Stepwise changes to a minibinder against the CRISPR-associated protein Cas2

Target, CRISPR-associated endoribonuclease Cas2 from the TACK group (possibly one domain of it): MQYILVYDVSEDDVRNKLRRLLEDYGAKRIQYSAFTAELEEPQLMEIMQKAERLLRGVNGSLIAIPVCSKDESKRISIGRRMEETTVF

Starting binder, a minibinder of 69 residues: GNKFRLRIVAVGHIIVLLIERRGRNFPFVLREYDDGSLVMLYESPRADPETRRFAQEVARRLEEILKNQ

Predicted structure:
Amino acid sequence: MQYILVYDVSEDDVRNKLRRLLEDYGAKRIQYSAFTAELEEPQLMEIMQKAERLLRGVNGSLIAIPVCSKDESKRISIGRRMEETTVF
Amino acid sequence: GNKFRLRIVAVGHIIVLLIERRGRNFPFVLREYDDGSLVMLYESPRADPETRRFAQEVARRLEEILKNQ
């Protein structure tokens, strides 16, 4: 299943460790703190368990959001519209 | 100044708002539903009230755009 993974962390060392963790599971960066990855449920659970240990004692989060295969075609269309619509 | 920088990333029905202010980044995550509505799934707890209000305004504007297409 495709996922979007977003981390929200202030500590640089922890952020770098989370980035490497996600990349080790084949995640691809799509923006500063946002990644996509094709993961099976056991792999996602491993990521979340490892992330929990990295986040222990710091102010931060890792969010994983499932994206179904039909939604990937919408991704291309929505991405173009959203990037063209900056409202300030 | 105190201006916001906004980056938008969309994958399927998920929209990630990456808001930068004073050199810090604050993610907000929205989900688009079939009726064109947007629901905020995640608000960065590190964001100040002004940044959160800005994110909410962006979400309202995006919802208007999506429902008019």

Every structure and every outcome described here was computed by a model; none was measured in an experiment.

Design 1. The first change to the starting binder, which served as the first template, was I15V on strand 2. It was predicted to leave the stability of the complex about the same, and the template was kept. Neither version gave a dependable modelled arrangement of the two chains, so no contact could be read. Isoleucine and valine are both greasy and differ by one carbon, which may be why little changed.

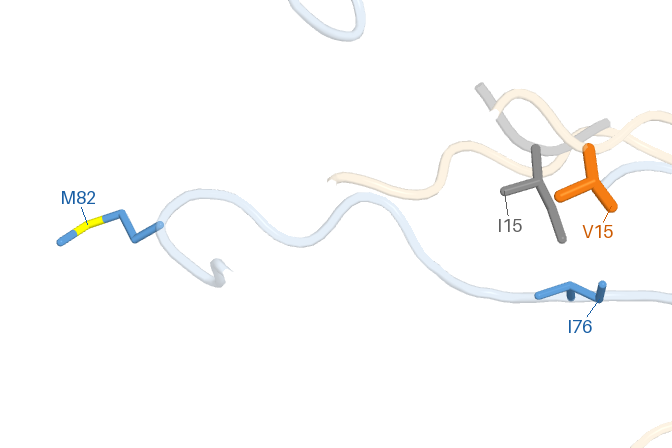
Close-up of I15V, with the old side chain in gray, the new one in orange, and the target's Ile76 and Met82 in blue. Dashes in these pictures mark polar contacts in a single prediction; the text counts only contacts that most of the models share.

Design 2. N25S, on strand 3, was predicted to be neutral for the complex, so the template did not change. The template's Asn25 had no readable contact, whereas Ser25 was modelled against the target's Tyr32. Both side chains are small and polar, so a similar result is unsurprising.

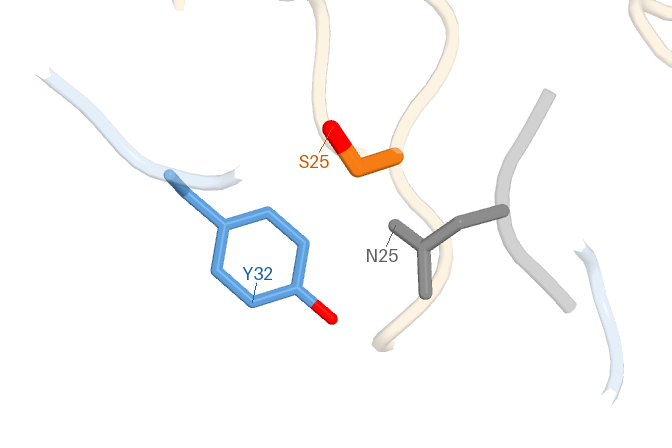
Close-up of N25S beside the target's Tyr32.

Design 3. L6I, on strand 1, neither stabilized nor destabilized the complex by prediction, and the template stayed in place. The binding arrangement was unresolved before and after. The two side chains are equally greasy and equal in size, differing only in where they branch, which fits the flat result.

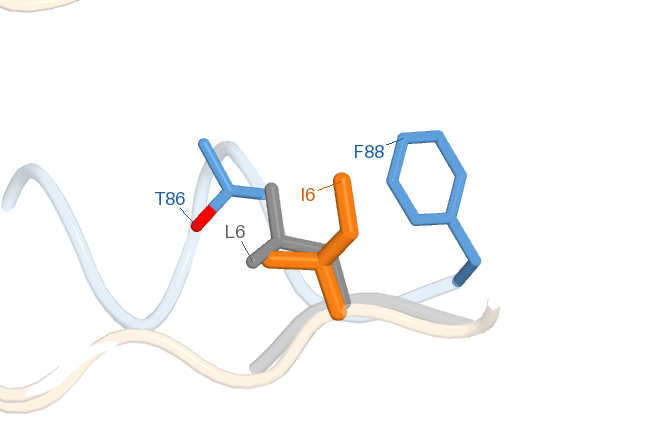
Close-up of L6I, with the target's Thr86 and Phe88 drawn.

Design 4. L6F/A10G/L62I combined two changes on strand 1 with one on helix 1. Together they were predicted to make no real difference to stability, and none was carried forward. With no reliable placement of the chains, the contacts could not explain this, and opposing effects among the three could not be ruled out.

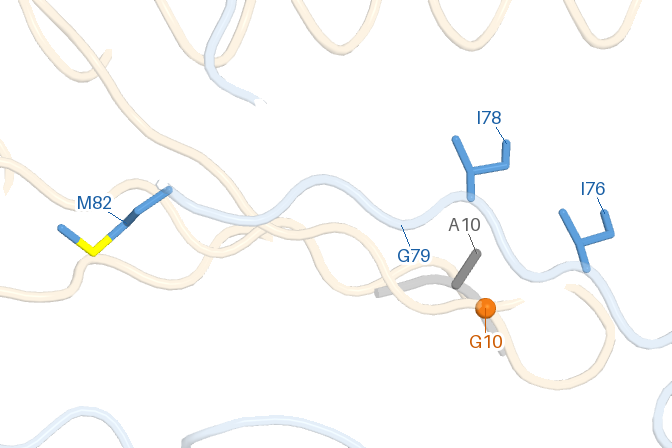
Close-up of A10G, with the target's Ile76, Ile78, Gly79 and Met82 drawn.

Design 5. I8N/V11E/Y42L changed two residues of strand 1 and one of strand 4. The set was predicted to destabilize the complex, and the template was retained. No contacts were readable. Two of the changes put polar or charged groups where greasy ones had been, a possible cause, but the loss could not be assigned to any one of the three.

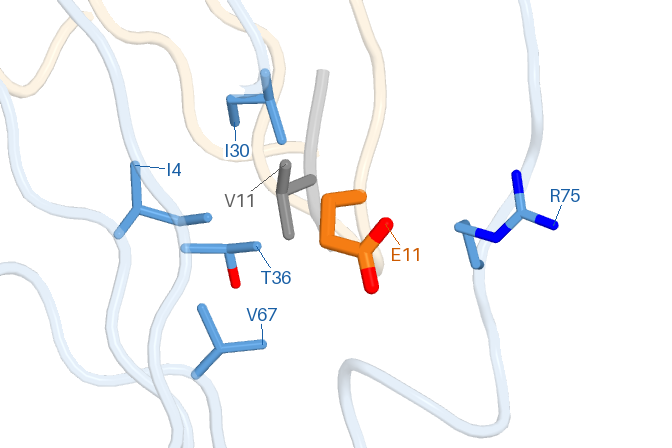
Close-up of V11E, with the target's Ile4, Ile30, Thr36, Val67 and Arg75 drawn.

Design 6. V9L, on strand 1, was predicted to destabilize the complex, and the template again stood. Leucine is as greasy as valine but longer, so size is a likelier culprit than polarity. With no settled arrangement in either version, the contacts could not confirm it.

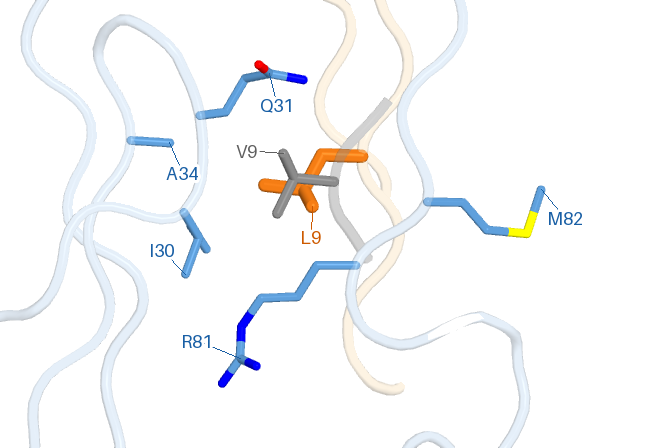
Close-up of V9L, with the target's Ile30, Gln31, Ala34, Arg81 and Met82 drawn.

Design 7. R7E, on strand 1, was predicted to stabilize the complex, and it became the new template. Arg7 had no readable contact. With Glu7 the chains settled into a modelled arrangement in which this residue's backbone hydrogen-bonded to the target's Gln31. That bond does not involve the side chain, so the contacts leave the benefit of reversing the charge unexplained.

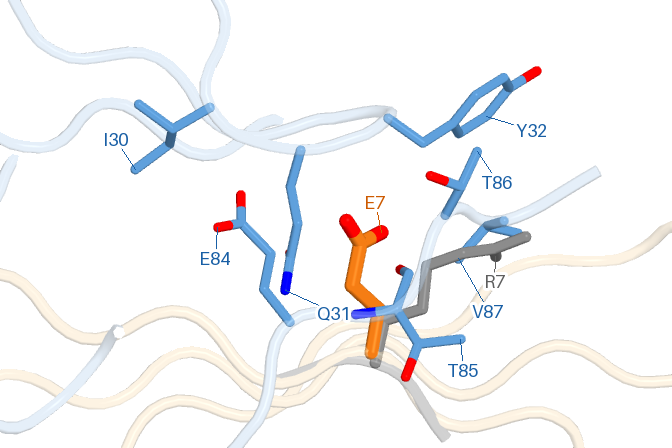
Close-up of R7E, with the target's Ile30, Gln31, Tyr32, Glu84, Thr85, Thr86 and Val87 drawn.

Design 8. D34E, in a loop, was predicted to leave stability essentially unchanged, so Asp34 remained. Neither acid held a lasting contact with the target, and the charge was the same, which suits a neutral result. Elsewhere, the binder's His13 lost its contact with the target's Arg75, without visible cost.

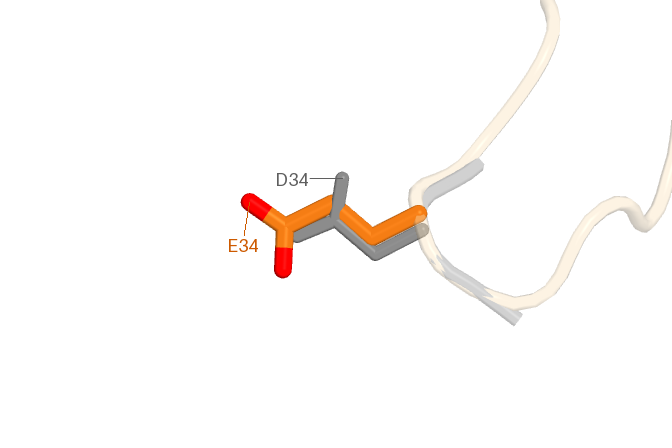
Close-up of D34E, where no target residue lies near enough to be drawn.

Design 9. P27V, on strand 3, was predicted to destabilize the complex severely, and the template kept its proline. Pro27 had rested against the target's Val6 and Asp8; with Val27 the modelled arrangement was no longer dependable. Both residues are nonpolar, so greasiness alone cannot account for the loss. Proline's rigid ring may matter here.

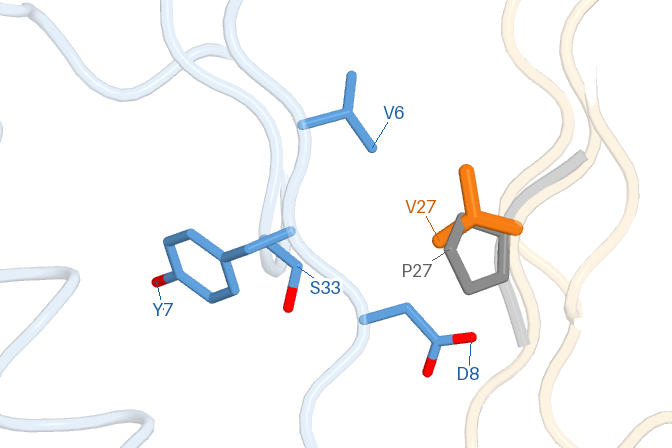
Close-up of P27V, with the target's Val6, Tyr7, Asp8 and Ser33 drawn.

Design 10. Y42K, on strand 4, was predicted to be strongly destabilizing, and it was not adopted. Tyr42 had hydrogen-bonded to the target's Asp8 and Ser61 while lying against Asp8 and Ile63. None of this could be read with Lys42. Lysine could in principle attract Asp8, but it has neither the aromatic ring nor the hydroxyl, and that is the likely loss.

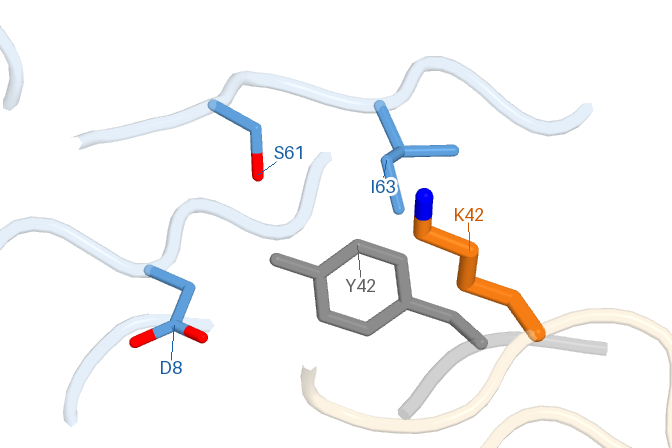
Close-up of Y42K, with the target's Asp8, Ser61 and Ile63 drawn.

Design 11. G12N/P27Y/Y42M changed a loop glycine along with positions 27 and 42. The combination was predicted to destabilize the complex by a wide margin, and the template was unchanged. Gly12 had offered a backbone hydrogen bond to the target's Arg75, Pro27 had touched Val6 and Asp8, and Tyr42 had made the contacts described above. All became unreadable. Methionine lacks tyrosine's hydroxyl, but the three effects could not be separated.

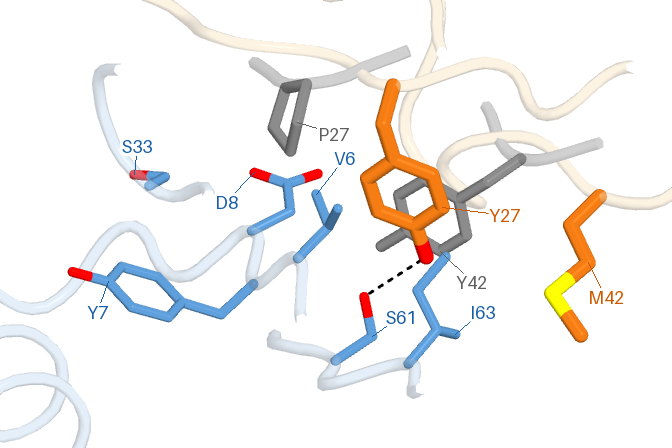
Close-up of P27Y and Y42M, with the target's Val6, Tyr7, Asp8, Ser33, Ser61 and Ile63 drawn.

Design 12. R46K, in the loop after strand 4, was predicted to destabilize the complex greatly, so Arg46 stayed. That arginine had formed a salt bridge with the target's Asp8 and lain against Ser10. Lysine carries the same charge, yet no dependable arrangement survived. Charge alone therefore seems insufficient; arginine's broader, flatter charged group may be needed.

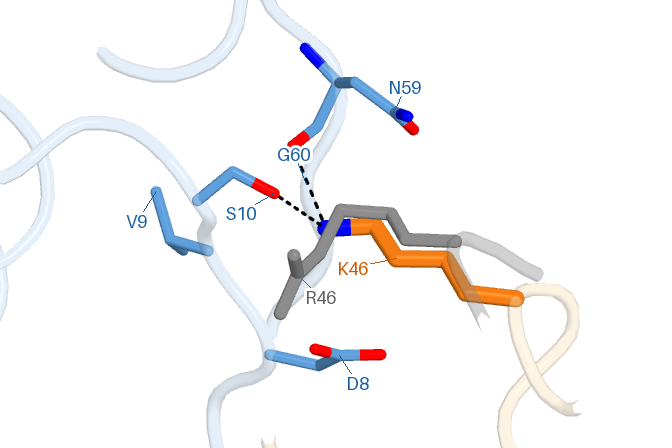
Close-up of R46K, with the target's Asp8, Val9, Ser10, Asn59 and Gly60 drawn.

Design 13. E32V, on strand 3, was predicted to have almost no net effect on stability, and the template was kept. Glu32 had paired with the target's Arg75, while Val32 held nothing steadily. The chains also shifted, losing the backbone bond from Glu7 to Gln31, the contact of His13 with Arg75 and the bond from Tyr42 to Ser61. The salt bridge apparently contributed little on balance.

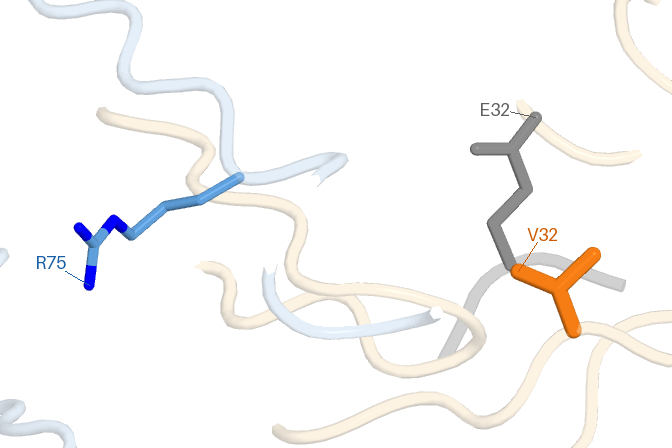
Close-up of E32V, with the target's Arg75 drawn.

Design 14. L18D, on strand 2, was predicted to stabilize the complex by a large margin and became the template. Leu18 had lain against the target's Gln31 and Tyr32; Asp18 kept only Gln31. As the chains shifted, Pro27 gained Ser33 and Val29 gained Val6, while His13 lost Arg75. A polar side chain may simply suit polar Gln31 better than a greasy one.

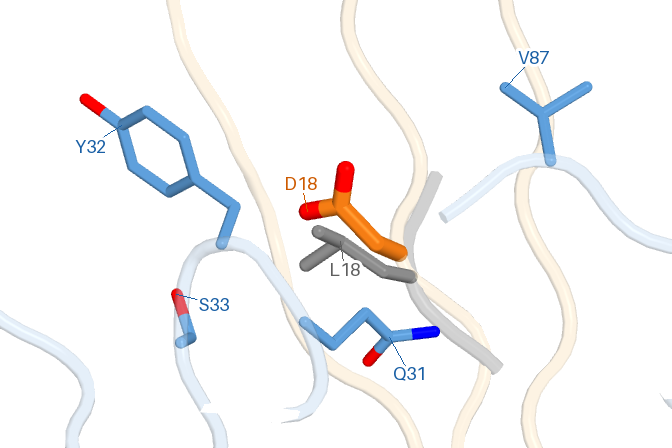
Close-up of L18D, with the target's Gln31, Tyr32, Ser33 and Val87 drawn.

Design 15. S44H, in the loop after strand 4, was predicted to destabilize the complex heavily, and the serine was retained. Ser44 had hydrogen-bonded to the target's Asp8, and with His44 no trustworthy contact remained. Histidine can also form hydrogen bonds, so its greater bulk is the more probable problem.

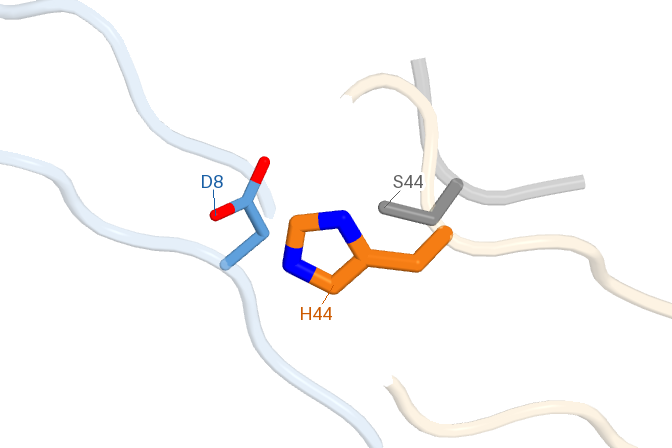
Close-up of S44H beside the target's Asp8.

Design 16. I8T/H13N/V16L changed strand 1, a loop and strand 2 together. The trio was predicted to stabilize the complex, and all three changes entered the template. Ile8 had grazed the target's Gln31 and Phe88; Thr8 grazed only Gln31. Asn13 gained a slight touch on Cys68. Leu16 kept the backbone hydrogen bond to Gln31 and now lay against Ile4 and Ile30, where its extra length may have helped. In the shifted arrangement Val58 gained Phe88, while Val9 lost Ile30 and Val29 lost Val6. The credit remains shared.

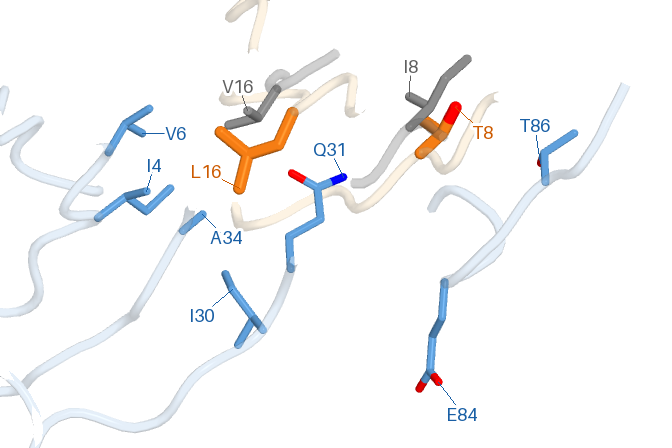
Close-up of V16L and I8T, with the target's Ile4, Val6, Ile30, Gln31, Ala34, Glu84 and Thr86 drawn.

Design 17. L6M/N13L/P27K altered strand 1, the loop and strand 3. Together the changes were predicted to destabilize the complex drastically, and the template held. Leu6 had lain against the target's Phe88, Asn13 had lightly touched Cys68, and Pro27 had covered Val6, Asp8 and Ser33. None of these contacts could be confirmed afterwards. Losing proline's rigid shape again may have contributed, though the blame cannot be divided.

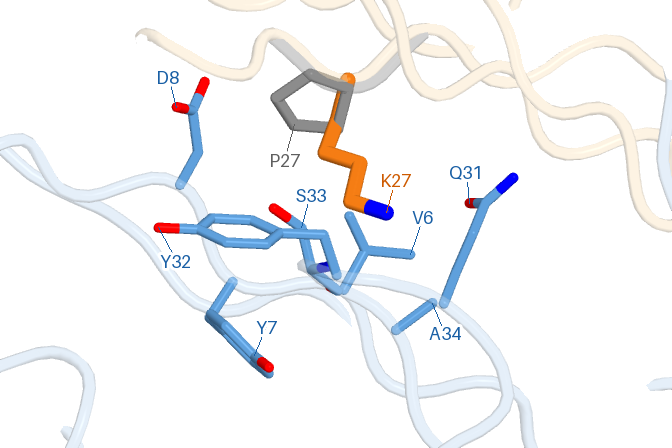
Close-up of P27K, laid onto the earlier design's arrangement, with the target's Val6, Tyr7, Asp8, Gln31, Tyr32, Ser33 and Ala34 drawn.

Design 18. A10N, on strand 1, was predicted to leave stability much as it was, so Ala10 remained. The alanine had no steady partner on the target, and Asn10 only brushed Arg75. The chains shifted and Val58 lost its contact with Phe88. So slight a new contact would be expected to add little.

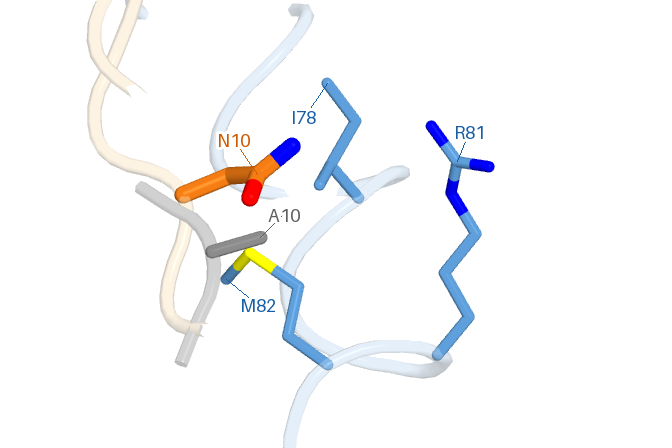
Close-up of A10N, with the target's Ile78, Arg81 and Met82 drawn.

Design 19. A10M/L16K/Y42K changed strands 1, 2 and 4. The set was predicted to be highly destabilizing, and none of it was kept. Leu16 had lain against the target's Ile4 and Ile30, and Tyr42 had bonded to Asp8 and Ser61; neither set of contacts was readable afterwards. A charged lysine suits a greasy patch poorly, and Y42K alone had already been predicted to be very harmful, but the share of each change is unknown.

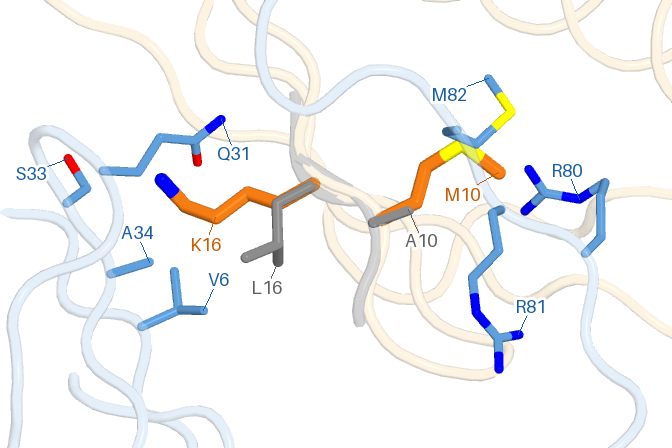
Close-up of L16K and A10M, laid onto the earlier design's arrangement, with the target's Val6, Gln31, Ser33, Ala34, Arg80, Arg81 and Met82 drawn.

The best design overall was design 16, which carried R7E, L18D, I8T, H13N and V16L and was predicted to form a far more stable complex than the starting binder: GNKFRLETVAVGNIILLDIERRGRNFPFVLREYDDGSLVMLYESPRADPETRRFAQEVARRLEEILKNQ

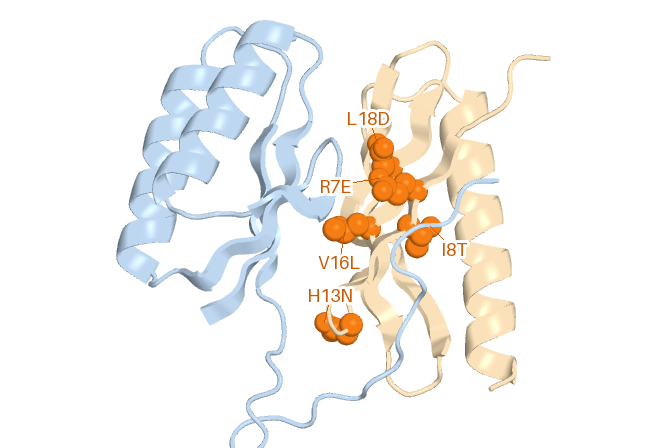
The whole complex of the best design, with the target in pale blue, the binder in pale orange, and the side chains that differ from the start as orange spheres.

What the predictions favor for this target is, first, a precise polar grip on its Asp8. Tyr42, Ser44 and Arg46 of the binder all reach that residue. Position 42 appears to want an aromatic ring with a hydroxyl, position 44 a small hydroxyl, and position 46 arginine in particular, since even lysine was predicted to fail. Beside them, Pro27 covers Val6, Asp8 and Ser33. Valine alone was predicted to be very harmful there, and tyrosine and lysine fared badly in combinations, so proline is best left alone.

The second need is a greasy surface of the right size. Val11, Ile14 and Leu16 meet the target's Ile4 and its neighbors, while Leu6, Phe54 and Val58 meet Phe88. Charged residues at 11 and 16 are best avoided, though both were tested only in combinations. At position 9, valine is favored over the longer leucine.

Around the target's Gln31, the predictions favor acidic residues at 7 and 18, with the reason clearer at 18 than at 7. Positions 10, 15, 25, 32 and 34 tolerated the single changes tried, so they offer freedom but little expected gain.